Minibinder variants against a Viridibacillus glycosyl transferase

The target is a glycosyl transferase from Viridibacillus.

Target sequence: MKIVQIVTKLDTVGGAQSHVLALTKQLCLDGHEVIIMTSQGQLIEEAMAGKSVKIIQLRHLRRDISLMDDYRAFLELRLYLQQIGPELVALHSSKAGVLGRLAAFSLKIPTVFTAHGWAFTEGVQPLKKLLYKQIEKLLAPRTTKIIAVSNYDHELAVQKRVVSKNKITTIHNGIQSNDKQPYFRNNVPKIVMVSRFEKPKRQDLLIEVLSTMKELEWSLELIGDGVELANVKELVNNKGLSHRVRFLGVRNDIETQLQDADIFVLLSNFEGLPLSILEAMRAGLPVIASDVGGIEELVVEGKTGYLVDQNVLNIRKCLVRMIEDRPLRIELGQAGRNFFEDHFLFQKMYDNTVSLYKEALKEKKVKRNVQLLDHNRA

Starting binder sequence: MDFDFDFDLDEEFADFNEFFLDDVEGYGPEEVALIFSFIEALLSLFLPPSEVRIFARSFLRRARRRSR

Modelled complex:
Amino acid sequence: MKIVQIVTKLDTVGGAQSHVLALTKQLCLDGHEVIIMTSQGQLIEEAMAGKSVKIIQLRHLRRDISLMDDYRAFLELRLYLQQIGPELVALHSSKAGVLGRLAAFSLKIPTVFTAHGWAFTEGVQPLKKLLYKQIEKLLAPRTTKIIAVSNYDHELAVQKRVVSKNKITTIHNGIQSNDKQPYFRNNVPKIVMVSRFEKPKRQDLLIEVLSTMKELEWSLELIGDGVELANVKELVNNKGLSHRVRFLGVRNDIETQLQDADIFVLLSNFEGLPLSILEAMRAGLPVIASDVGGIEELVVEGKTGYLVDQNVLNIRKCLVRMIEDRPLRIELGQAGRNFFEDHFLFQKMYDNTVSLYKEALKEKKVKRNVQLLDHNRA
Amino acid sequence: MDFDFDFDLDEEFADFNEFFLDDVEGYGPEEVALIFSFIEALLSLFLPPSEVRIFARSFLRRARRRSR
Repeated sequence: MKIVQIVTKLDTVGGAQSHVLALTKQLCLDGHEVIIMTSQGQLIEEAMAGKSVKIIQLRHLRRDISLMDDYRAFLELRLYLQQIGPELVALHSSKAGVLGRLAAFSLKIPTVFTAHGWAFTEGVQPLKKLLYKQIEKLLAPRTTKIIAVSNYDHELAVQKRVVSKNKITTIHNGIQSNDKQPYFRNNVPKIVMVSRFEKPKRQDLLIEVLSTMKELEWSLELIGDGVELANVKELVNNKGLSHRVRFLGVRNDIETQLQDADIFVLLSNFEGLPLSILEAMRAGLPVIASDVGGIEELVVEGKTGYLVDQNVLNIRKCLVRMIEDRPLRIELGQAGRNFFEDHFLFQKMYDNTVSLYKEALKEKKVKRNVQLLDHNRA
Repeated sequence: MDFDFDFDLDEEFADFNEFFLDDVEGYGPEEVALIFSFIEALLSLFLPPSEVRIFARSFLRRARRRSR
């Protein structure tokens, strides 16, 4: 297939960016012609070196809503799609996904849109949330197929009347398996959280919980960067925890870091289907995670880990149990790894995605043939 | 510009506008107008002005019916 992938930017590592890069890599290995359209493509040149991937940098695609710039970006997208003549356009969350769907629709090109968590979910400013919901309601009839990355996001779109049931399919995110296991050899249990330091992530809540547990032996490693990093460092210092908390920055060795850890934690106000939990499950770590969005589809309460609310005492209870019970950590971690291998392998996600791409191509051909027959009957 | 032979814009716009009025319940009229103007601008990217006016008339008709 000749496929265009549209994503607003690929300048920093994130869940959606990692998904697009992994999907593109495998599509190329299977002999598909892939073109990426993005405003910032720094990650693509590094990740795709030696692959047959063309990158088109969009000039007029901006993050802020501007009628003039959005019109220019639409025309730019439409012109490139017309010149390329792709069989399919695959689009990912963001403004490029909005304008790209409209551009592809105007050229009668089949589209598959992947929602990496809906822009109208909890945690978005109320007026923007309302606007994004209306935009998605307008675009759904103009989209051939829609992928939700979780059953939660699937049901949210259907229940909110944004998308009809026949247009949306759940395809869980997937990552490659490996043979690495956690060591579980630390005398002091090591807690790890891997995420950006920005809303909706709640490293601050984790620090608050751990500040109530100074009598217990633990260490914490925080991996990532973002606008809240300085605030979290200040909170750690104000709680007298600086000697127990390490900030590791952005890492390219997440598998190694998880192998050296004992407990994985992800606290957040909302999520789609977070790749960091998949990485922790693959590593065989027990998981404590916020019960938001699609996380309940990854973490099986009491079997692979614990689902928690935002209550400090409830989170504390789960952490104390895992800190004090090494056999429990091993049991939960092994169950999580088995669940990962059964459900969340990259190849399963990839095969389902490509199958849906082929269905989108078939649907457009059938619909075109029906319209030609009706035209001839009139 | 022809986007889809089976596409019924009048039926779609009726459904969209009815659910839009449900969604904006509790917002002020200036906020509703702002959101609606962005939707009109988005439609203008791929619809002729005559069809965007049909969308706007459908909205106004439904909004008046609810205010009664």

All structures and outcomes here are computed rather than measured, so each statement about binding is a prediction from a modeled interface.

The first design carries F3A, in the binder's N-terminal loop, where F3 rests on target F105 and S106. Scored against the target, it shows no clear change in predicted affinity. Alanine makes no lasting contact, which suggests that the ring contributes little. The starting binder remains the parent sequence, the best so far and the base for the next mutation.

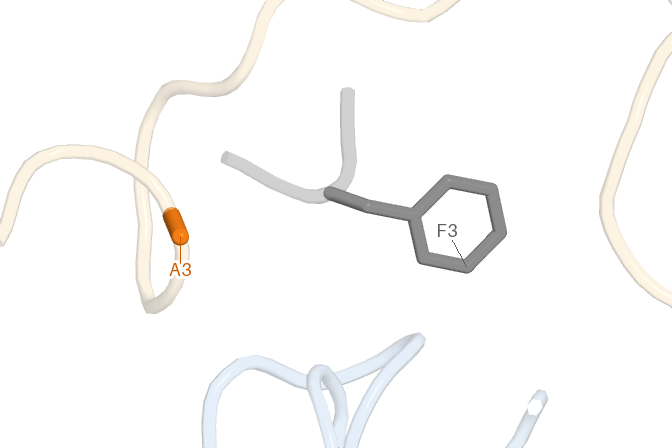
F3A, with the old binder laid onto the new pose, the old side chain gray and the new one orange; target residues, blue in close-ups, are too distant to draw. These views use one predicted model apiece and draw its polar contacts as dashes; some don't hold up in repeat predictions, and the text doesn't count them.

I39Y changes a residue of binder helix 2 that lies against target Q134 and I135. Predicted engagement of the target wanes, and the mutation is dropped. The variant has no reliable modeled pose, but the long, hydroxyl-tipped ring may fit poorly where isoleucine sits.

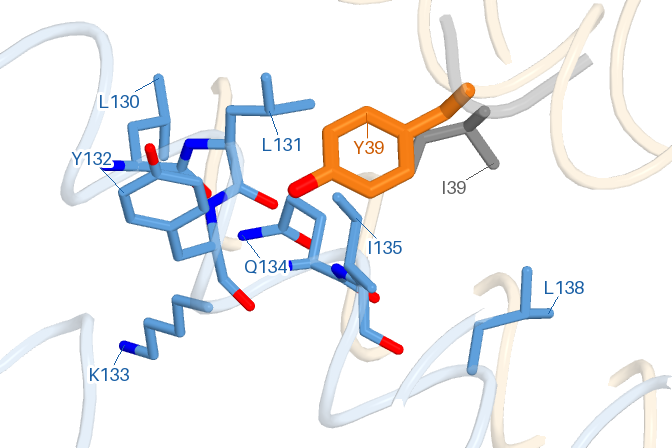
I39Y laid onto the parent's pose, with target L130 through I135 and L138.

F19R, in binder helix 1, replaces a ring that only grazes target K137 and R161. The modeled interface is likely better than that of the parent sequence, and F19R is carried forward. R19 lies along K137 and hydrogen bonds to the backbone of R161, while binder Y27 gains contact with target L127. These interactions appear to outweigh the cost of bringing positive charges together.

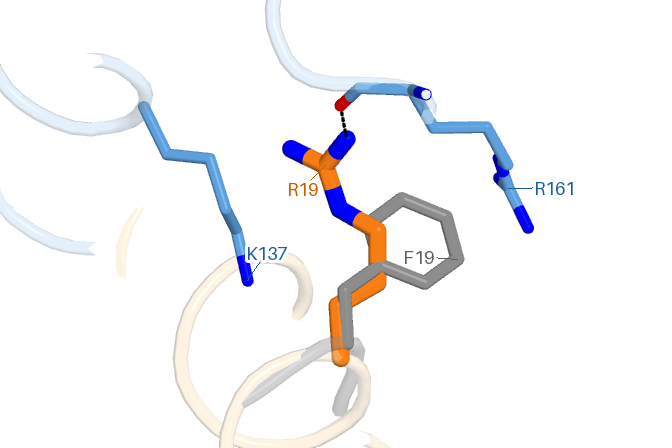
F19R with target K137 and R161.

L45E puts an acid in binder helix 2, where leucine sits against target Y71 and F74. The predicted result is a large loss in affinity, so L45 stays. No dependable pose emerges. A carboxylate on this aromatic patch would probably shed water without gaining a compensating partner, and target D70 nearby may repel it.

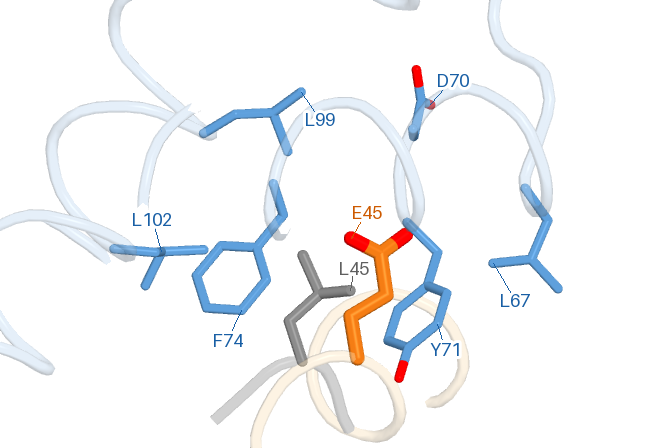
L45E with target L67, D70, Y71, F74, L99 and L102.

F46K alters the neighboring binder residue, whose ring touches target L102, F105 and R142. Predicted engagement falls sharply, and the parent sequence is kept. The variant cannot be placed with confidence. Lysine would bring a positive charge to a largely hydrophobic surface beside R142, a plausible double penalty.

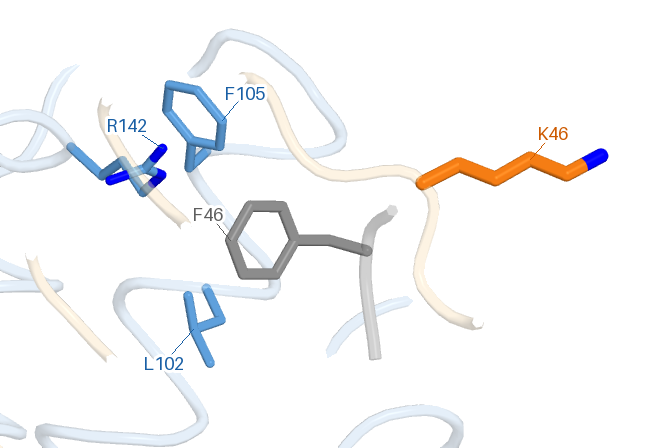
F46K laid onto the parent's pose, with target L102, F105 and R142.

F13W enlarges a residue of binder helix 1 that just brushes target R142. The modeled interface is likely worse than the parent's, and F13 is retained. W13 reaches target L138, binder D22 pairs with target R161, and binder F46 meets target F74. However, binder F16, Y27 and L45 lose contact with target Q134, L127 and F74, respectively. The larger ring may shift the whole binder into a poorer fit.

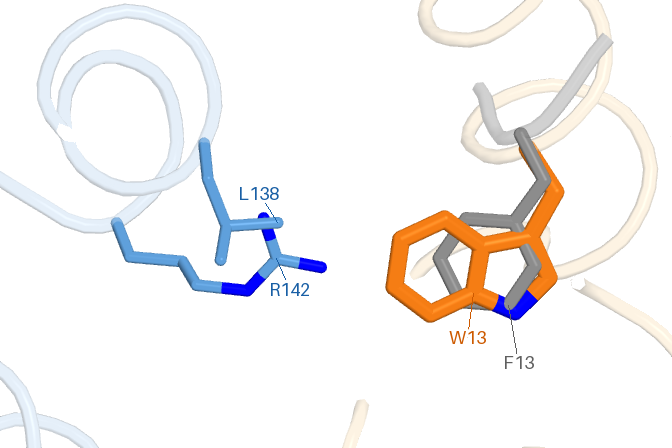
F13W with target L138 and R142.

E12L replaces the glutamate in binder helix 1 that forms a salt bridge with target R142. This design shows a large loss in predicted affinity and is set aside. Its pose is uncertain, but leucine cannot pair with arginine, so the missing salt bridge is the likely cause.

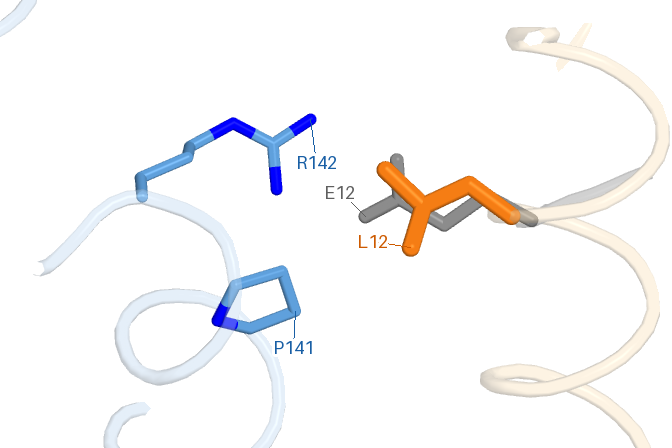
E12L with target P141 and R142.

D23Y lies farther along binder helix 1, where aspartate rests on target K133, forms salt bridges with K133 and K137, and hydrogen bonds to Q134. Engagement is predicted to weaken greatly, so D23 stays. The model gives no trustworthy pose. Tyrosine is bulky and neutral, and presumably cannot replace an acid between two lysines.

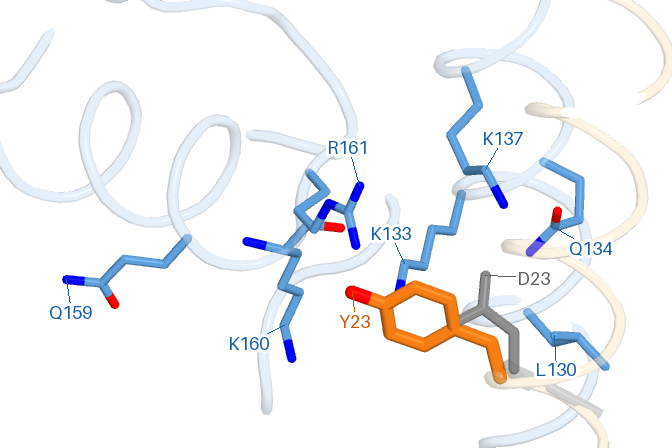
D23Y laid onto the parent's pose, with target residues including K133, Q134 and K137.

R19W exchanges the binder arginine that contacts target K137 and the backbone of R161. The computed interface is likely far worse than that of the parent sequence, which keeps R19. No pose is well supported. Together with the phenylalanine result, this suggests that aromatic rings suit this charged patch poorly.

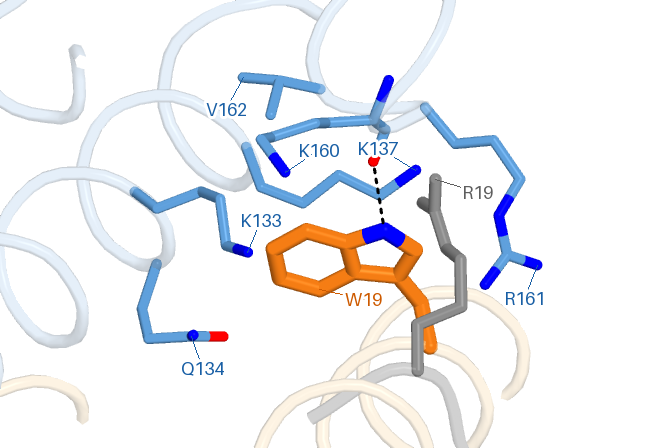
R19W with target K133, Q134, K137, K160, R161 and V162.

L45M swaps the binder leucine on target Y71 and F74 for a longer, more flexible hydrophobic residue. Predicted affinity is essentially unchanged, and the mutation is not adopted. M45 keeps both contacts and adds target D70 and L99, while binder A41 meets target L67. Set beside L45E, this implies that nonpolar character matters more here than extra reach.

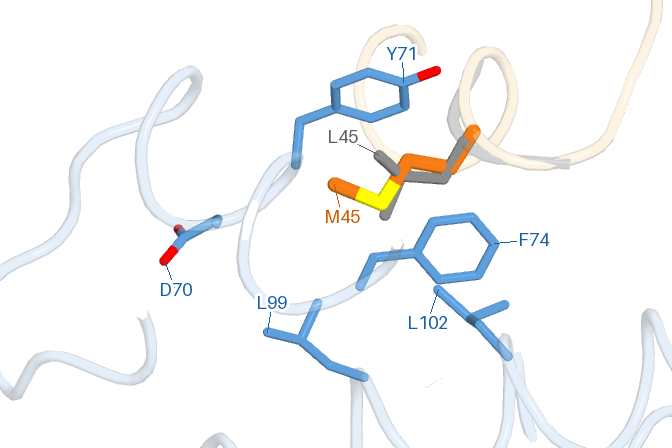
L45M with target D70, Y71, F74, L99 and L102.

D23I places a branched hydrophobic side chain where the binder's aspartate meets target K133, Q134 and K137. Modeled engagement drops steeply, and the parent sequence stands. The variant has no reliable pose. Two differently shaped neutral residues now fare badly here, which points to the aspartate's charge and hydrogen bonding as the important features.

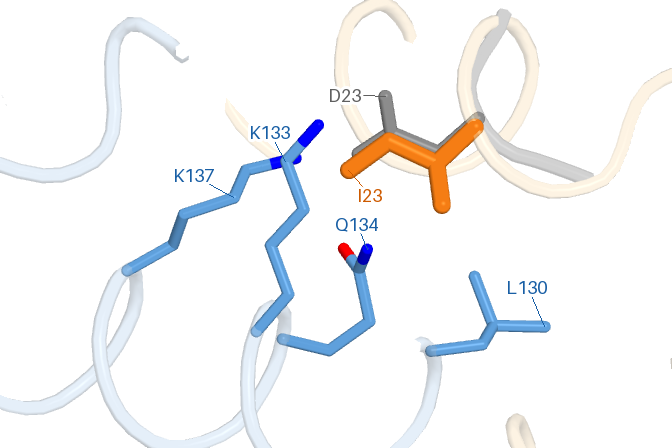
D23I laid onto the parent's pose, with target L130, K133, Q134 and K137.

I39L moves the branch point of the binder side chain that touches target Q134 and I135. The modeled interface is likely better than the parent's, and I39L joins F19R in the parent sequence. L39 keeps both contacts and reaches target L138, which binder L42 no longer touches. Leucine's shape and its greater preference for helices may both help, without the bulk of tyrosine.

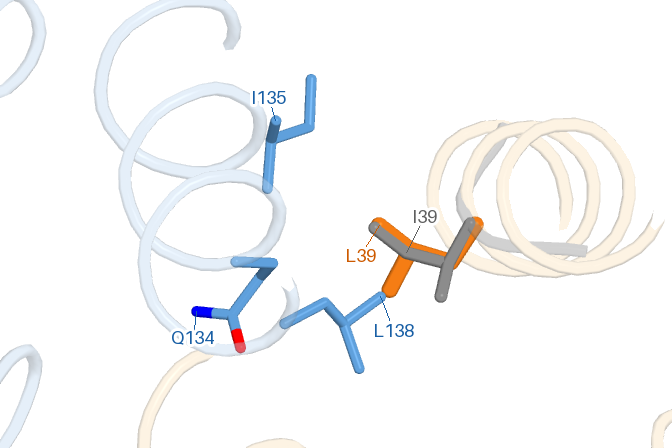
I39L with target Q134, I135 and L138.

F46V shrinks the residue of binder helix 2 that lies on target L102, F105 and R142. Scored against the target, the design gains predicted affinity and becomes the parent sequence. V46 holds L102 and F105 and trades R142 for target F74. Binder E12 also picks up target P141, and binder F55 in helix 3 reaches target L138. A smaller side chain that, unlike lysine, stays nonpolar may let the binder settle more closely.

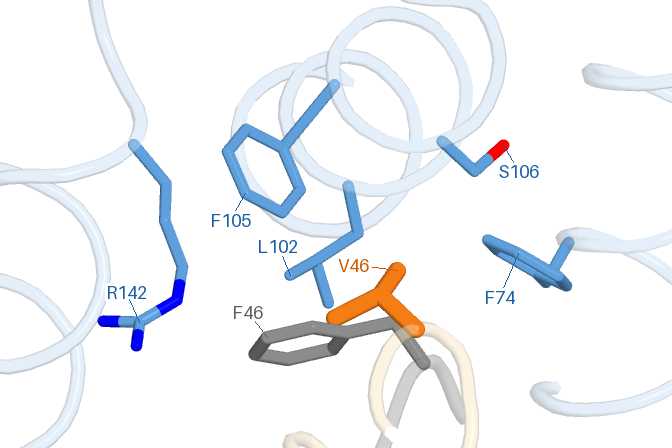
F46V with target F74, L102, F105, S106 and R142.

R19D reverses the charge of the binder arginine, which now lies against both target K137 and R161 and still hydrogen bonds to the latter's backbone. Predicted engagement persists about unchanged, so R19 stays. D19 gives up that hydrogen bond but forms salt bridges with both residues. Since either charge fares better than the aromatics, the position seems to reward polar interactions of more than one kind.

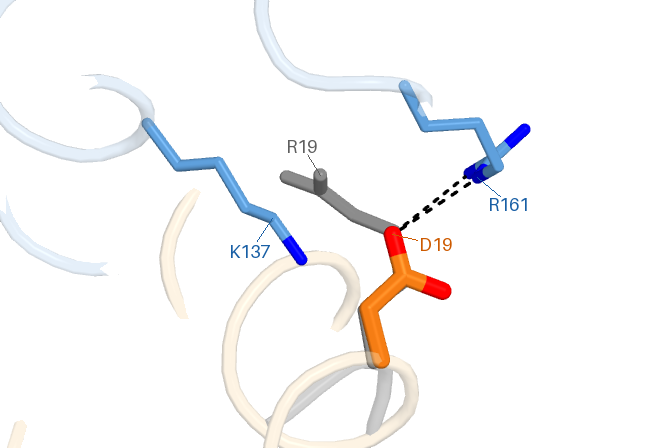
R19D with target K137 and R161.

F38S removes a ring in binder helix 2 that spans target I65, L67, L131 and I135. The computed interface is likely about equal to that of the parent sequence, which keeps F38. S38 only skims L131, and binder F55 loses target L138. The contacts do not explain why so much lost packing costs so little.

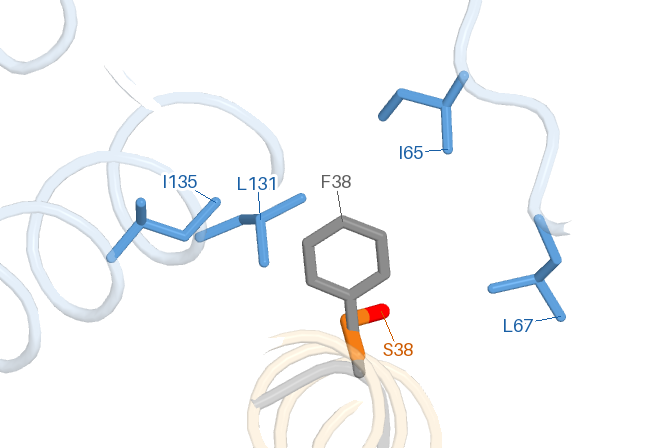
F38S with target I65, L67, L131 and I135.

F16Q puts an amide in binder helix 1, where phenylalanine covers target K137 and L138. The design suffers a large loss in predicted affinity and is not kept. Q16 still touches L138 and hydrogen bonds to the backbone of K137, but this probably cannot make up for the nonpolar surface that the ring buries.

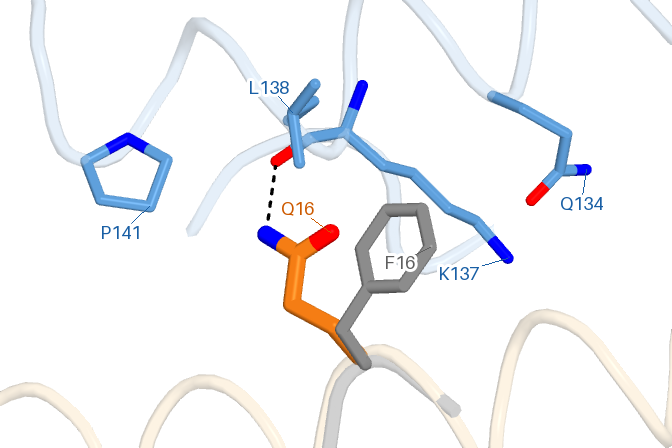
F16Q with target Q134, K137, L138 and P141.

The best design overall is F19R+I39L+F46V. It is predicted to bind far better than the starting binder, and its interface is modeled with confidence.

Final binder sequence: MDFDFDFDLDEEFADFNERFLDDVEGYGPEEVALIFSFLEALLSLVLPPSEVRIFARSFLRRARRRSR

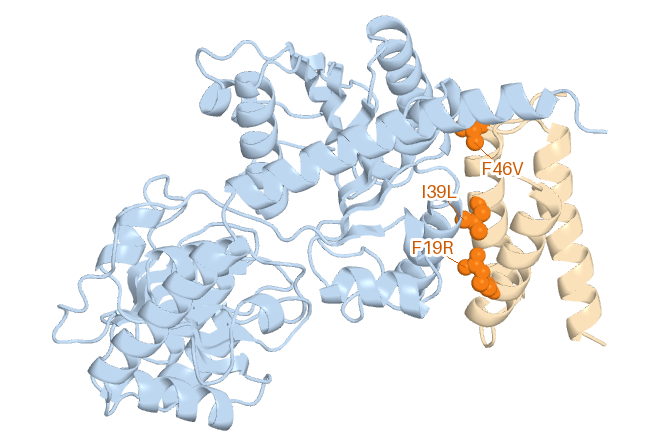
The final complex, with the target pale blue, the binder pale orange and the side chains of F19R+I39L+F46V as orange spheres.

Against this target, the predictions favor a binder that pairs with the basic residues and covers the hydrophobic surface beside them. On binder helix 1, that means an acid at position 12 for target R142, another at 23 for target K133 and K137, and phenylalanine at 16 over target L138. Binder position 19 does best with a side chain able to make polar contacts, either arginine or aspartate. On binder helix 2, the predictions favor moderately sized nonpolar residues: leucine at 39, leucine or methionine at 45, and valine at 46. The rings of binder F3 and F38 each appear dispensable.

The predictions disfavor replacing the binder's acids at 12 and 23 with hydrophobic residues, putting glutamate at 45 or lysine at 46, and trading F16 for glutamine. They also argue against tryptophan at 13 or 19 and tyrosine at 39.